The target was a bacterial nucleoside diphosphate kinase.

Target sequence: MERTLFLIKPDAVSKKIAGKIIDILEKNDLHIAEMKMLRLDTETAEKFYKEHKNKKFYHKLIKYVTSGPIIAMVLEGEDAIKRARKIIGSTDPKKAEPGTIRNLFGTDRTYNAVHASDSPESAEYEINIIFNNNENN

Starting nanobody (both chains numbered sequentially): EVQLVESGGGLVQPGGSLTLSCAASGFAFKDYLNAWYRQAPGKKRELVAFILPDGFTYYMDSVKGRFTISRDNAKNSVYLQMNSLRAEDTAVYYCAALNLEPMKASWGQGTLVTVSS

A model of the two together, with the target as the first chain:
């Protein structure tokens, strides 16, 4: 089964819609293999978003994702990476297809409710940062 | 499979009120997410509000406190109560029924709301 990393971001957690998002994932046959609630520190967030380091929005992004608790999940399923990306919609909620998580629950490109890995390489990297980072590292 | 017919649009003065109605036909109405979207001239269609089968409601920031979405499962109907209307609320309003598996939307034909003196 393919694995992908899924995050429910701080704004979505604070709006108390995490349960609605989880329900959508399970209705679309994405199995939750691991789940934890955590608060990212700046260092971890910077590692997670390293590919965005040179973007204009980078500082705003890091400040946002560290601003409160997140819910992180490892999702499993056939084509889980592609299916999770389809379910969440385009990064910009206003461009996301109606019915996608971002269209329903997101506000703008930064406050877009959720994250899902965009490739097998990103999924492995992101899972490692969130779930496999042990105390000795 | 779901057919949606909006009504209740019209011309109203700023500060006025309208109630939009959306009559649905289809066996799965009670299980669908129902939403109102709107599209102003030259703008992209935007989500206004939605209601889940369990009664959870969501509103875009600019309409919070002014608009109320509701549903009546016995009548297979969704409503949007619009109060304190502003010129910026002028748009064609669309009722949608959203199926989450598979991810599909069904749309009504739209009803025009014009807020003008």
């Amino acid at each position: 089964m393919e694995r992908t990393l899924f995050l429910i971001k701080p704004d979505a957690v604070s709006k108390k819609i995490a349960g609605k998002i989880i329900d959508i994932l399970e209705k679309n046959d994405l199995h939750i293999a691991e789940m934890k609630m955590l608060r990212l520190d700046t260092e971890t967030a910077e590692k997670f978003y390293k590919e965005h380091k040179n973007k204009k929005f980078y500082h705003k992004l890091i400040k946002y994702v560290t601003s409160g608790p997140i819910i992180a999940m490892v999702l499993e399923g056939e084509d889980a990476i592609k299916r999770a990306r389809k379910i969440i919609g385009s990064t910009d909620p206003k461009k996301a297809e109606p019915g996608t998580i971002r269209n329903l629950f997101g506000t703008d490109r930064t406050y877009n409710a959720v994250h899902a890995s965009d490739s097998p390489e990103s999924a492995e990297y992101e899972i490692n940062i969130i779930f496999n980072n042990n105390e000795n590292n | 499979e779901v057919q949606l017919v909006e009504s209740g649009g019209g011309l109203v003065q700023p500060g006025g009120s309208l109630t939009l109605s959306c009559a649905a036909s289809g066996f799965a109405f009670k299980d669908y997410l129902n939403a109102w979207y709107r599209q102003a001239p030259g703008k992209k269609r935007e989500l206004v509000a939605f209601i889940l089968p369990d009664g959870f409601t969501y509103y875009m920031d600019s309409v919070k406190g002014r608009f109320t979405i509701s549903r009546d499962n016995a009548k297979n109907s969704v409503y949007l109560q619009m109060n304190s209307l502003r010129a910026e609320d002028t748009a064609v309003y669309y009722c949608a029924a959203l199926n989450l598996e598979p991810m599909k939307a069904s749309w009504g034909q739209g009803t025009l709301v014009t807020v003008s003196s």

Nothing was measured; all structures and effects on binding were computed predictions.

## Mutant 1: D54Q+L100Y

In the starting nanobody, the first baseline, Asp54 formed a salt bridge with target Lys20, while Leu100 lay against target Ile24 and made a backbone hydrogen bond to Asn28. The mutant was predicted to bind worse and was set aside. No reliable binding pose emerged. Losing the charge pair may have contributed, but its effect could not be separated from that of the tyrosine.

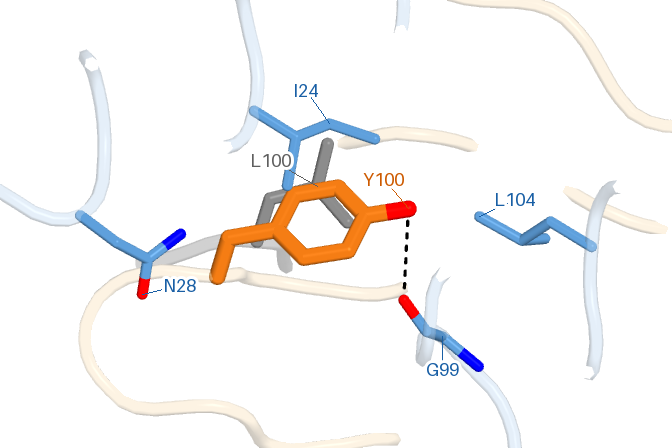
L100Y near target Ile24, Asn28 and Leu104, with the old side chain gray, the new one orange and target residues blue. Only one of the repeated predictions is pictured each time, with dashes for its possible hydrogen bonds; the text counts only contacts that most of the models share.

## Mutant 2: L52M+M103L

Binder Leu52, in CDR2, contacted target Lys20, and Met103, in CDR3, contacted target Ile87. The modelled interface improved greatly, and this mutant became the baseline. Met52 stayed on Lys20, Leu103 met target Lys86, Gly99 and Thr100, and binder Tyr58 gained contact with target Phe105. Better seating of CDR3 was a plausible cause, although neither mutation was tested alone.

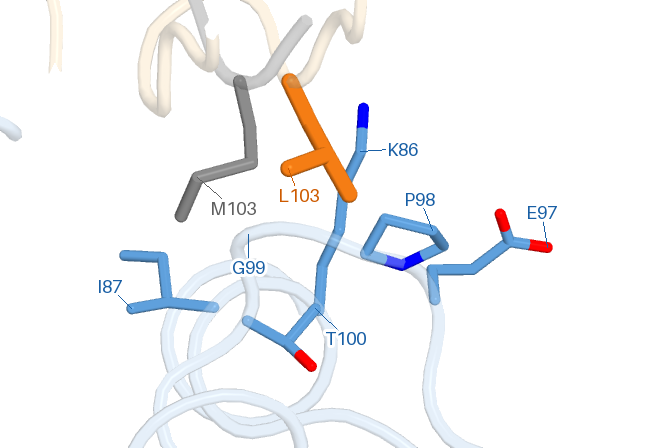
M103L near target Lys86, Ile87, Gly99 and Thr100.

## Mutant 3: F50Y+L100F

Binder Phe50 rested on target Leu104 and Phe105, and Leu100 on target Ile24 and Gly99. Predicted binding was essentially unchanged, so the baseline stood. Tyr50 hydrogen-bonded to the Leu104 backbone, but both it and binder Tyr58 lost Phe105. Phe100 touched target Ile24 and Leu104, with a backbone hydrogen bond to Asn28. Gains and losses may have cancelled.

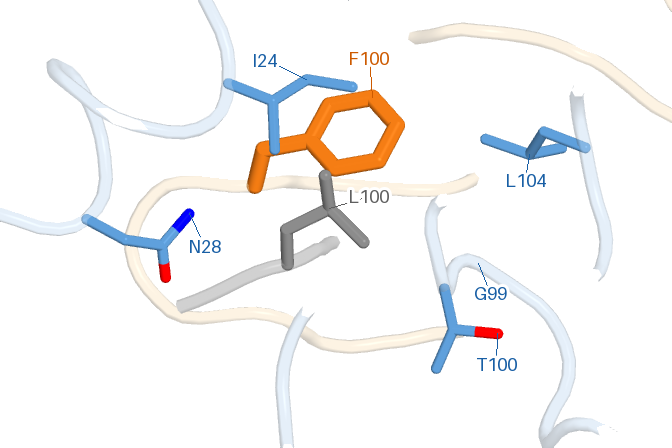
L100F near target Ile24, Asn28, Gly99 and Leu104.

## Mutant 4: F56I+L100V

Binder Phe56 covered target Ile17 and Lys20, while Leu100 touched target Ile24 and Gly99. The pair was predicted to destabilize the complex severely and was dropped. The nanobody could not be placed with confidence. The smaller, beta-branched side chains may have been unable to span these surfaces.

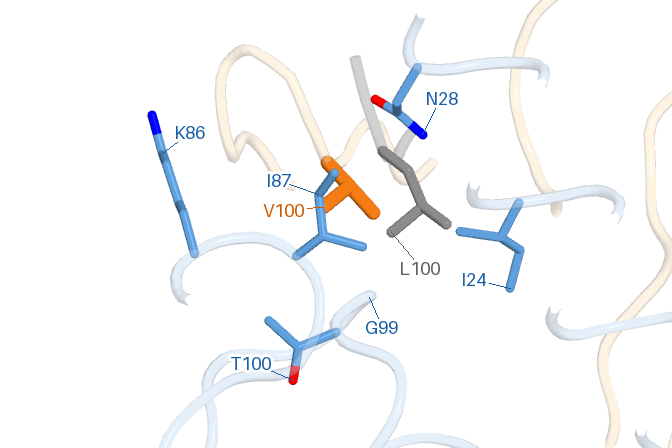
L100V near target Ile24, Asn28 and Gly99.

## Mutant 5: A28I+Y58M+N99D

Binder Tyr58 hydrogen-bonded to target Lys15 and leaned on Phe105, whereas binder Ala28 and Asn99 had no persistent target contact. This mutant was predicted to bind better and replaced the baseline. Met58 lay against both Lys15 and Phe105, and binder Glu101 picked up target Lys27; binder Ile28 and Asp99 remained unengaged. Flexible methionine may have fitted better than tyrosine, though the other mutations could have acted indirectly.

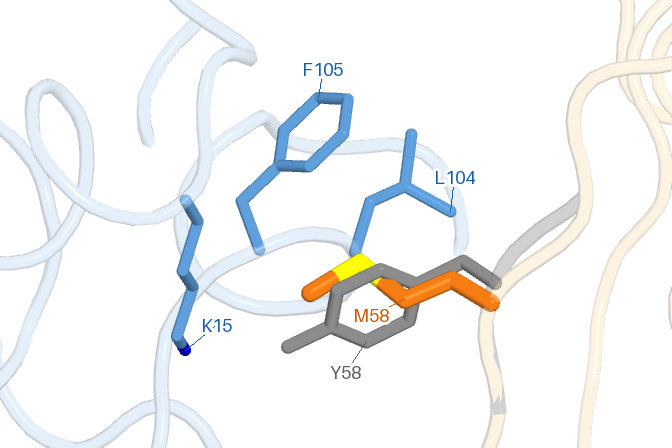
Y58M near target Lys15, Leu104 and Phe105.

## Mutant 6: L33P+F50Y+L103T

Binder Leu33 and Phe50 shared target Leu104, with Phe50 also on Phe105, and binder Leu103 touched target Gly99. The modelled interface deteriorated sharply, and the baseline was kept. Tyr50 added a hydrogen bond to the Leu104 backbone, and Thr103 reached target Thr100. However, Pro33 and binder Leu47 lost Leu104, and binder Met58 lost Phe105. Because F50Y had been tolerated in mutant 3, the rigid proline or polar threonine was the likelier cause.

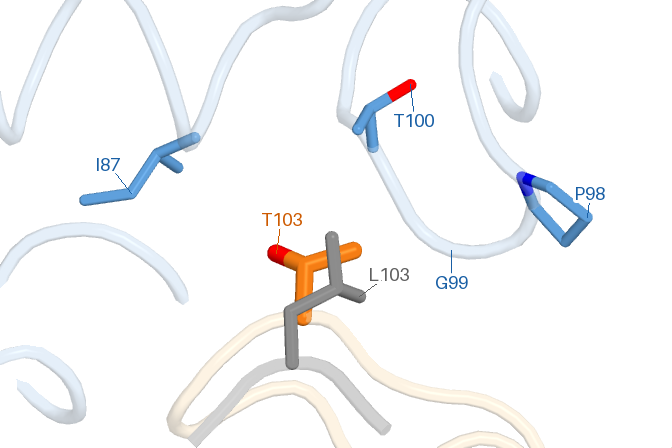
L103T near target Ile87, Pro98, Gly99 and Thr100.

## Mutant 7: L33V+F56H

Binder Leu33 contacted target Leu104, and Phe56 spanned target Ile17 and Lys20. These mutations were expected to hurt binding and were not retained. Val33 made no lasting contact, His56 kept only Lys20, and binder Leu100 lost its hydrogen bond to target Asn28. Reduced hydrophobic coverage probably outweighed new CDR3 contacts with target Gly99 and Lys86.

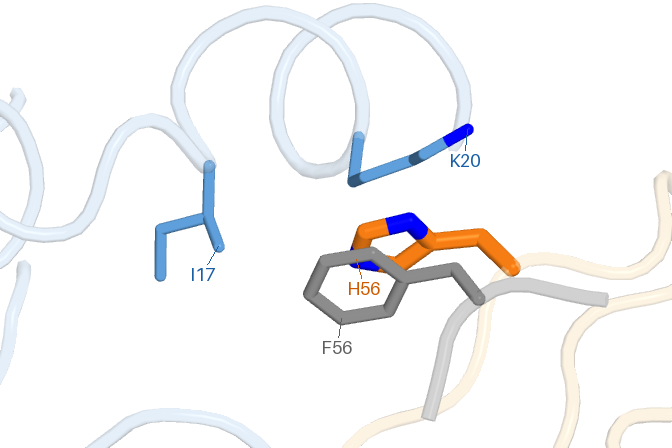
F56H near target Ile17 and Lys20.

## Mutant 8: L100Q+L103S

Binder Leu100 sat among target Ile24, Gly99 and Leu104, and binder Leu103 also touched Gly99. The mutant was predicted to bind far worse and was discarded. The nanobody shifted on the target. Gln100 kept the backbone hydrogen bond to target Asn28 but moved onto Lys27, and Ser103 only grazed target Lys86. The polar replacements probably deprived CDR3 of its hydrophobic anchoring.

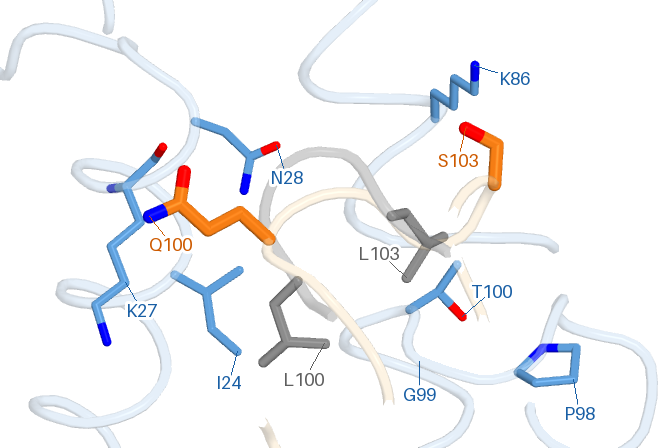
L100Q+L103S near target Ile24, Lys27, Asn28, Lys86 and Gly99.

## Mutant 9: E101G

Binder Glu101, in CDR3, lay against target Lys27 and Asn28. Removing its side chain was predicted to stabilize the complex, and the mutation entered the baseline. Gly101 made only marginal contact with either residue, so the contacts did not explain the gain. Glycine may have eased the loop's turn or avoided the cost of partly desolvating a carboxylate.

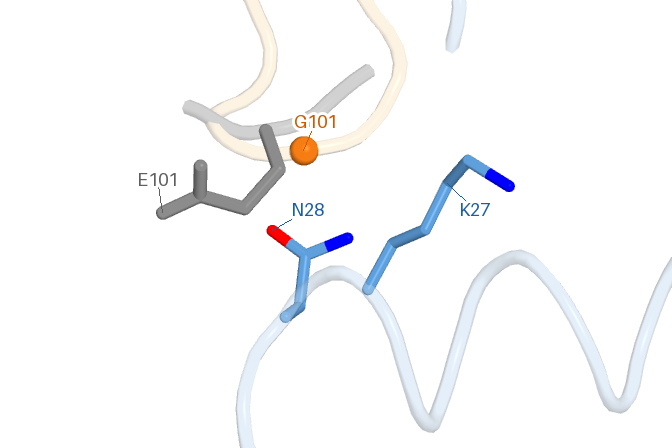
E101G near target Lys27 and Asn28.

## Mutant 10: L98M+D99N

Binder Leu98 only brushed target Gly99 and Leu104, and binder Asp99 had no consistent partner. The modelled interface improved, and both mutations were carried forward. Met98 settled against target Pro98 and Gly99, binder Tyr37 gained a hydrogen bond to the Gly99 backbone, and binder Leu100 gained contact with Leu104. Since the restored Asn99 stayed unengaged, methionine's longer reach was the more likely explanation.

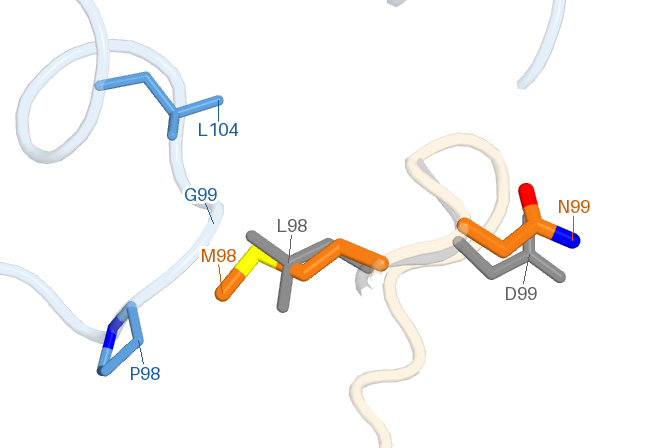
L98M+D99N near target Pro98, Gly99 and Leu104.

## Mutant 11: F50Q

The ring of binder Phe50 covered target Leu104 and Phe105. Glutamine was expected to hurt binding, and the baseline remained. Gln50 hydrogen-bonded to the Leu104 backbone but gave up the packing, while binder Tyr37 and Leu100 also lost contacts. A hydrogen bond apparently could not replace a ring on this nonpolar patch.

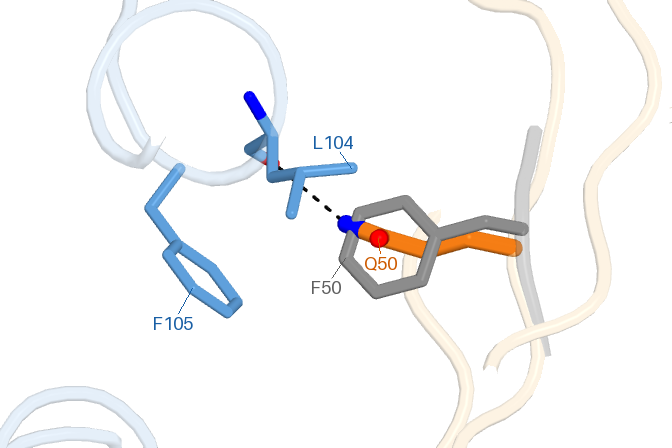
F50Q near target Leu104 and Phe105.

## Mutant 12: L33N+M58Y

Binder Leu33 touched target Leu104, and Met58 touched target Phe105. Predicted binding was much worse, and the pair was rejected. No dependable pose was available for reading contacts. Tyr58 had been compatible with earlier baselines, which pointed to polar asparagine beside Leu104 as the larger problem.

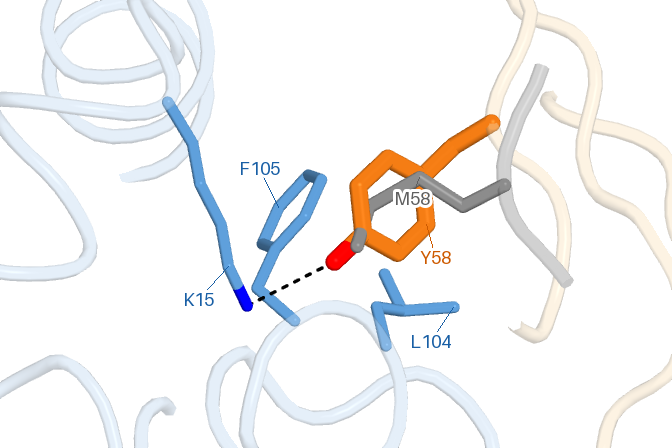
M58Y near target Lys15, Leu104 and Phe105.

## Mutant 13: M98N

Binder Met98 lay across target Pro98 and Gly99. With asparagine the modelled interface deteriorated, so methionine stayed. Asn98 scarcely reached either residue, and binder Leu100 and Leu103 both came away from Gly99. As leucine had also made little contact here, the position appeared to need length as well as nonpolar character.

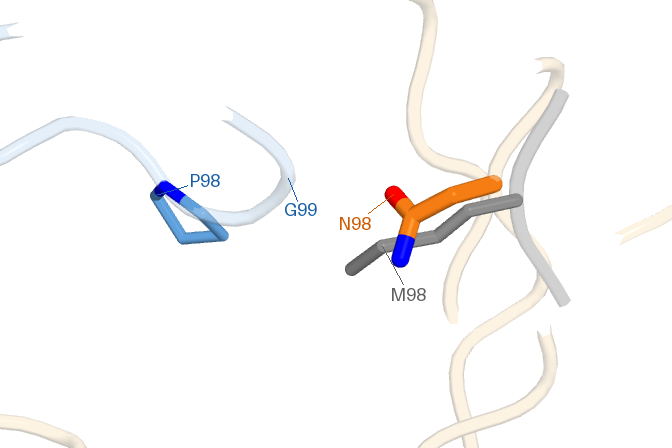
M98N near target Pro98 and Gly99.

## Mutant 14: M52W

Binder Met52 rested against target Lys20. Tryptophan was predicted to destabilize the complex and was not adopted. Trp52 kept Lys20 and added target Ile24 and Phe105, but binder Leu100 lost target Gly99 and Leu104. The bulky indole may have gained its contacts by crowding CDR3.

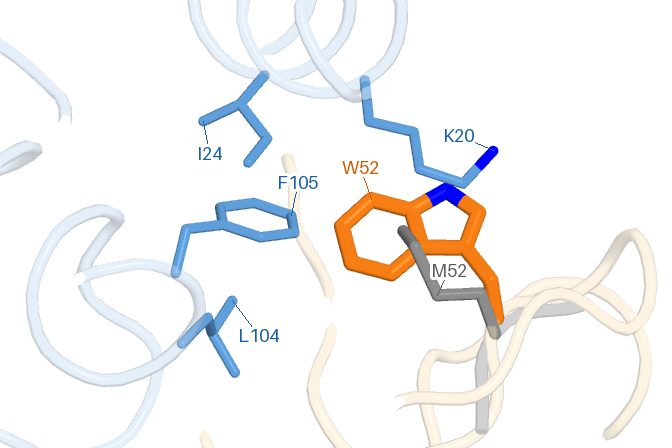
M52W near target Lys20, Ile24, Leu104 and Phe105.

## Mutant 15: L33V+F50W

Binder Leu33 and Phe50 both contacted target Leu104, and Phe50 also met target Phe105. The mutant was predicted to bind worse, leaving the baseline in place. Trp50 held both contacts and hydrogen-bonded to the Leu104 backbone, but Val33 disengaged and binder Met98 lost target Pro98 and Gly99. Valine again seemed too short, although tryptophan's bulk may have contributed.

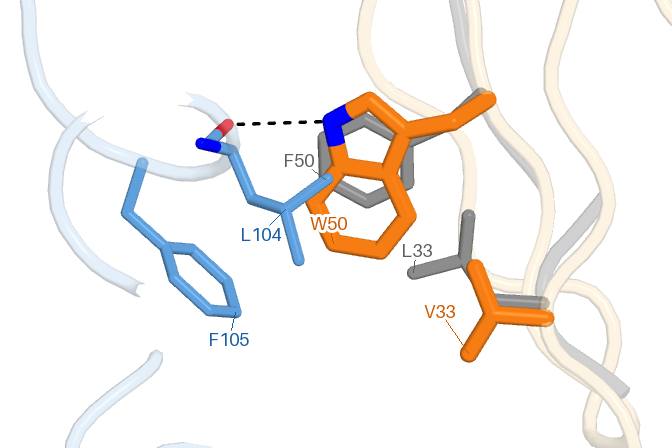
L33V+F50W near target Leu104 and Phe105.

## Mutant 16: G101E+P102R

Binder Gly101 and Pro102 both skimmed target Lys27 and Asn28. The mutations were expected to hurt binding, and neither was kept. Glu101 returned to Lys27, Arg102 hardly reached Asn28, and binder Tyr37 and Leu100 lost their contacts with target Gly99. The result agreed with the preference for glycine in mutant 9, though removing proline may also have altered the loop.

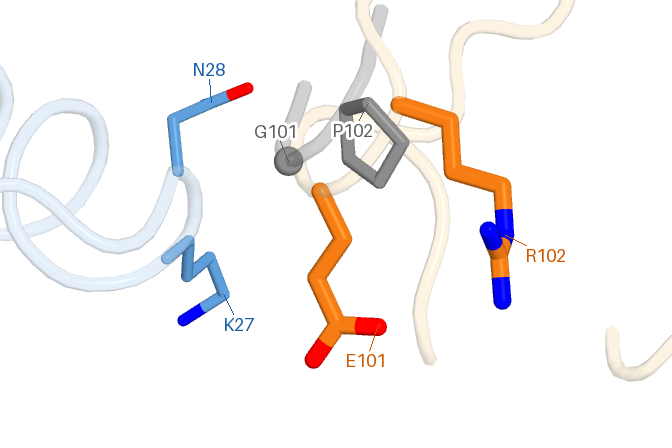
G101E+P102R near target Lys27 and Asn28.

## Final design and target preferences

The best design was mutant 10, which carried A28I+L52M+Y58M+L98M+E101G+M103L relative to the start. It was predicted to bind far better than the starting nanobody, with a confidently modelled interface.

Final sequence: EVQLVESGGGLVQPGGSLTLSCAASGFIFKDYLNAWYRQAPGKKRELVAFIMPDGFTMYMDSVKGRFTISRDNAKNSVYLQMNSLRAEDTAVYYCAAMNLGPLKASWGQGTLVTVSS

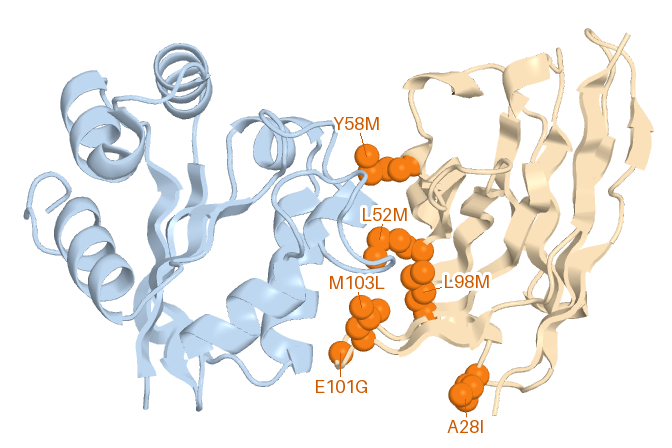
The final complex, with the target pale blue, the binder pale orange and side chains differing from the start as orange spheres.

The predictions favored hydrophobic coverage of target Leu104 and Phe105 by binder Leu33, Leu47, Met58 and an aromatic ring at position 50. Binder Met52, Phe56 and negatively charged Asp54 surrounded target Lys20, with Phe56 extending to target Ile17. Framework Tyr37 and Trp107, which were never varied, rested on target Pro98, and Tyr37 hydrogen-bonded to target Gly99 and Asn103.

In CDR3, the predictions favored a long nonpolar side chain at 98, leucines at 100 and 103 around target Gly99, and glycine at 101. Single mutations argued against polar amides at binder positions 50 and 98, and against tryptophan at 52. Combined mutations argued, less directly, against shorter or more polar residues at 33, 56, 100 and 103. Extra hydrogen bonds or contacts were not predicted to help when existing hydrophobic packing was lost in exchange.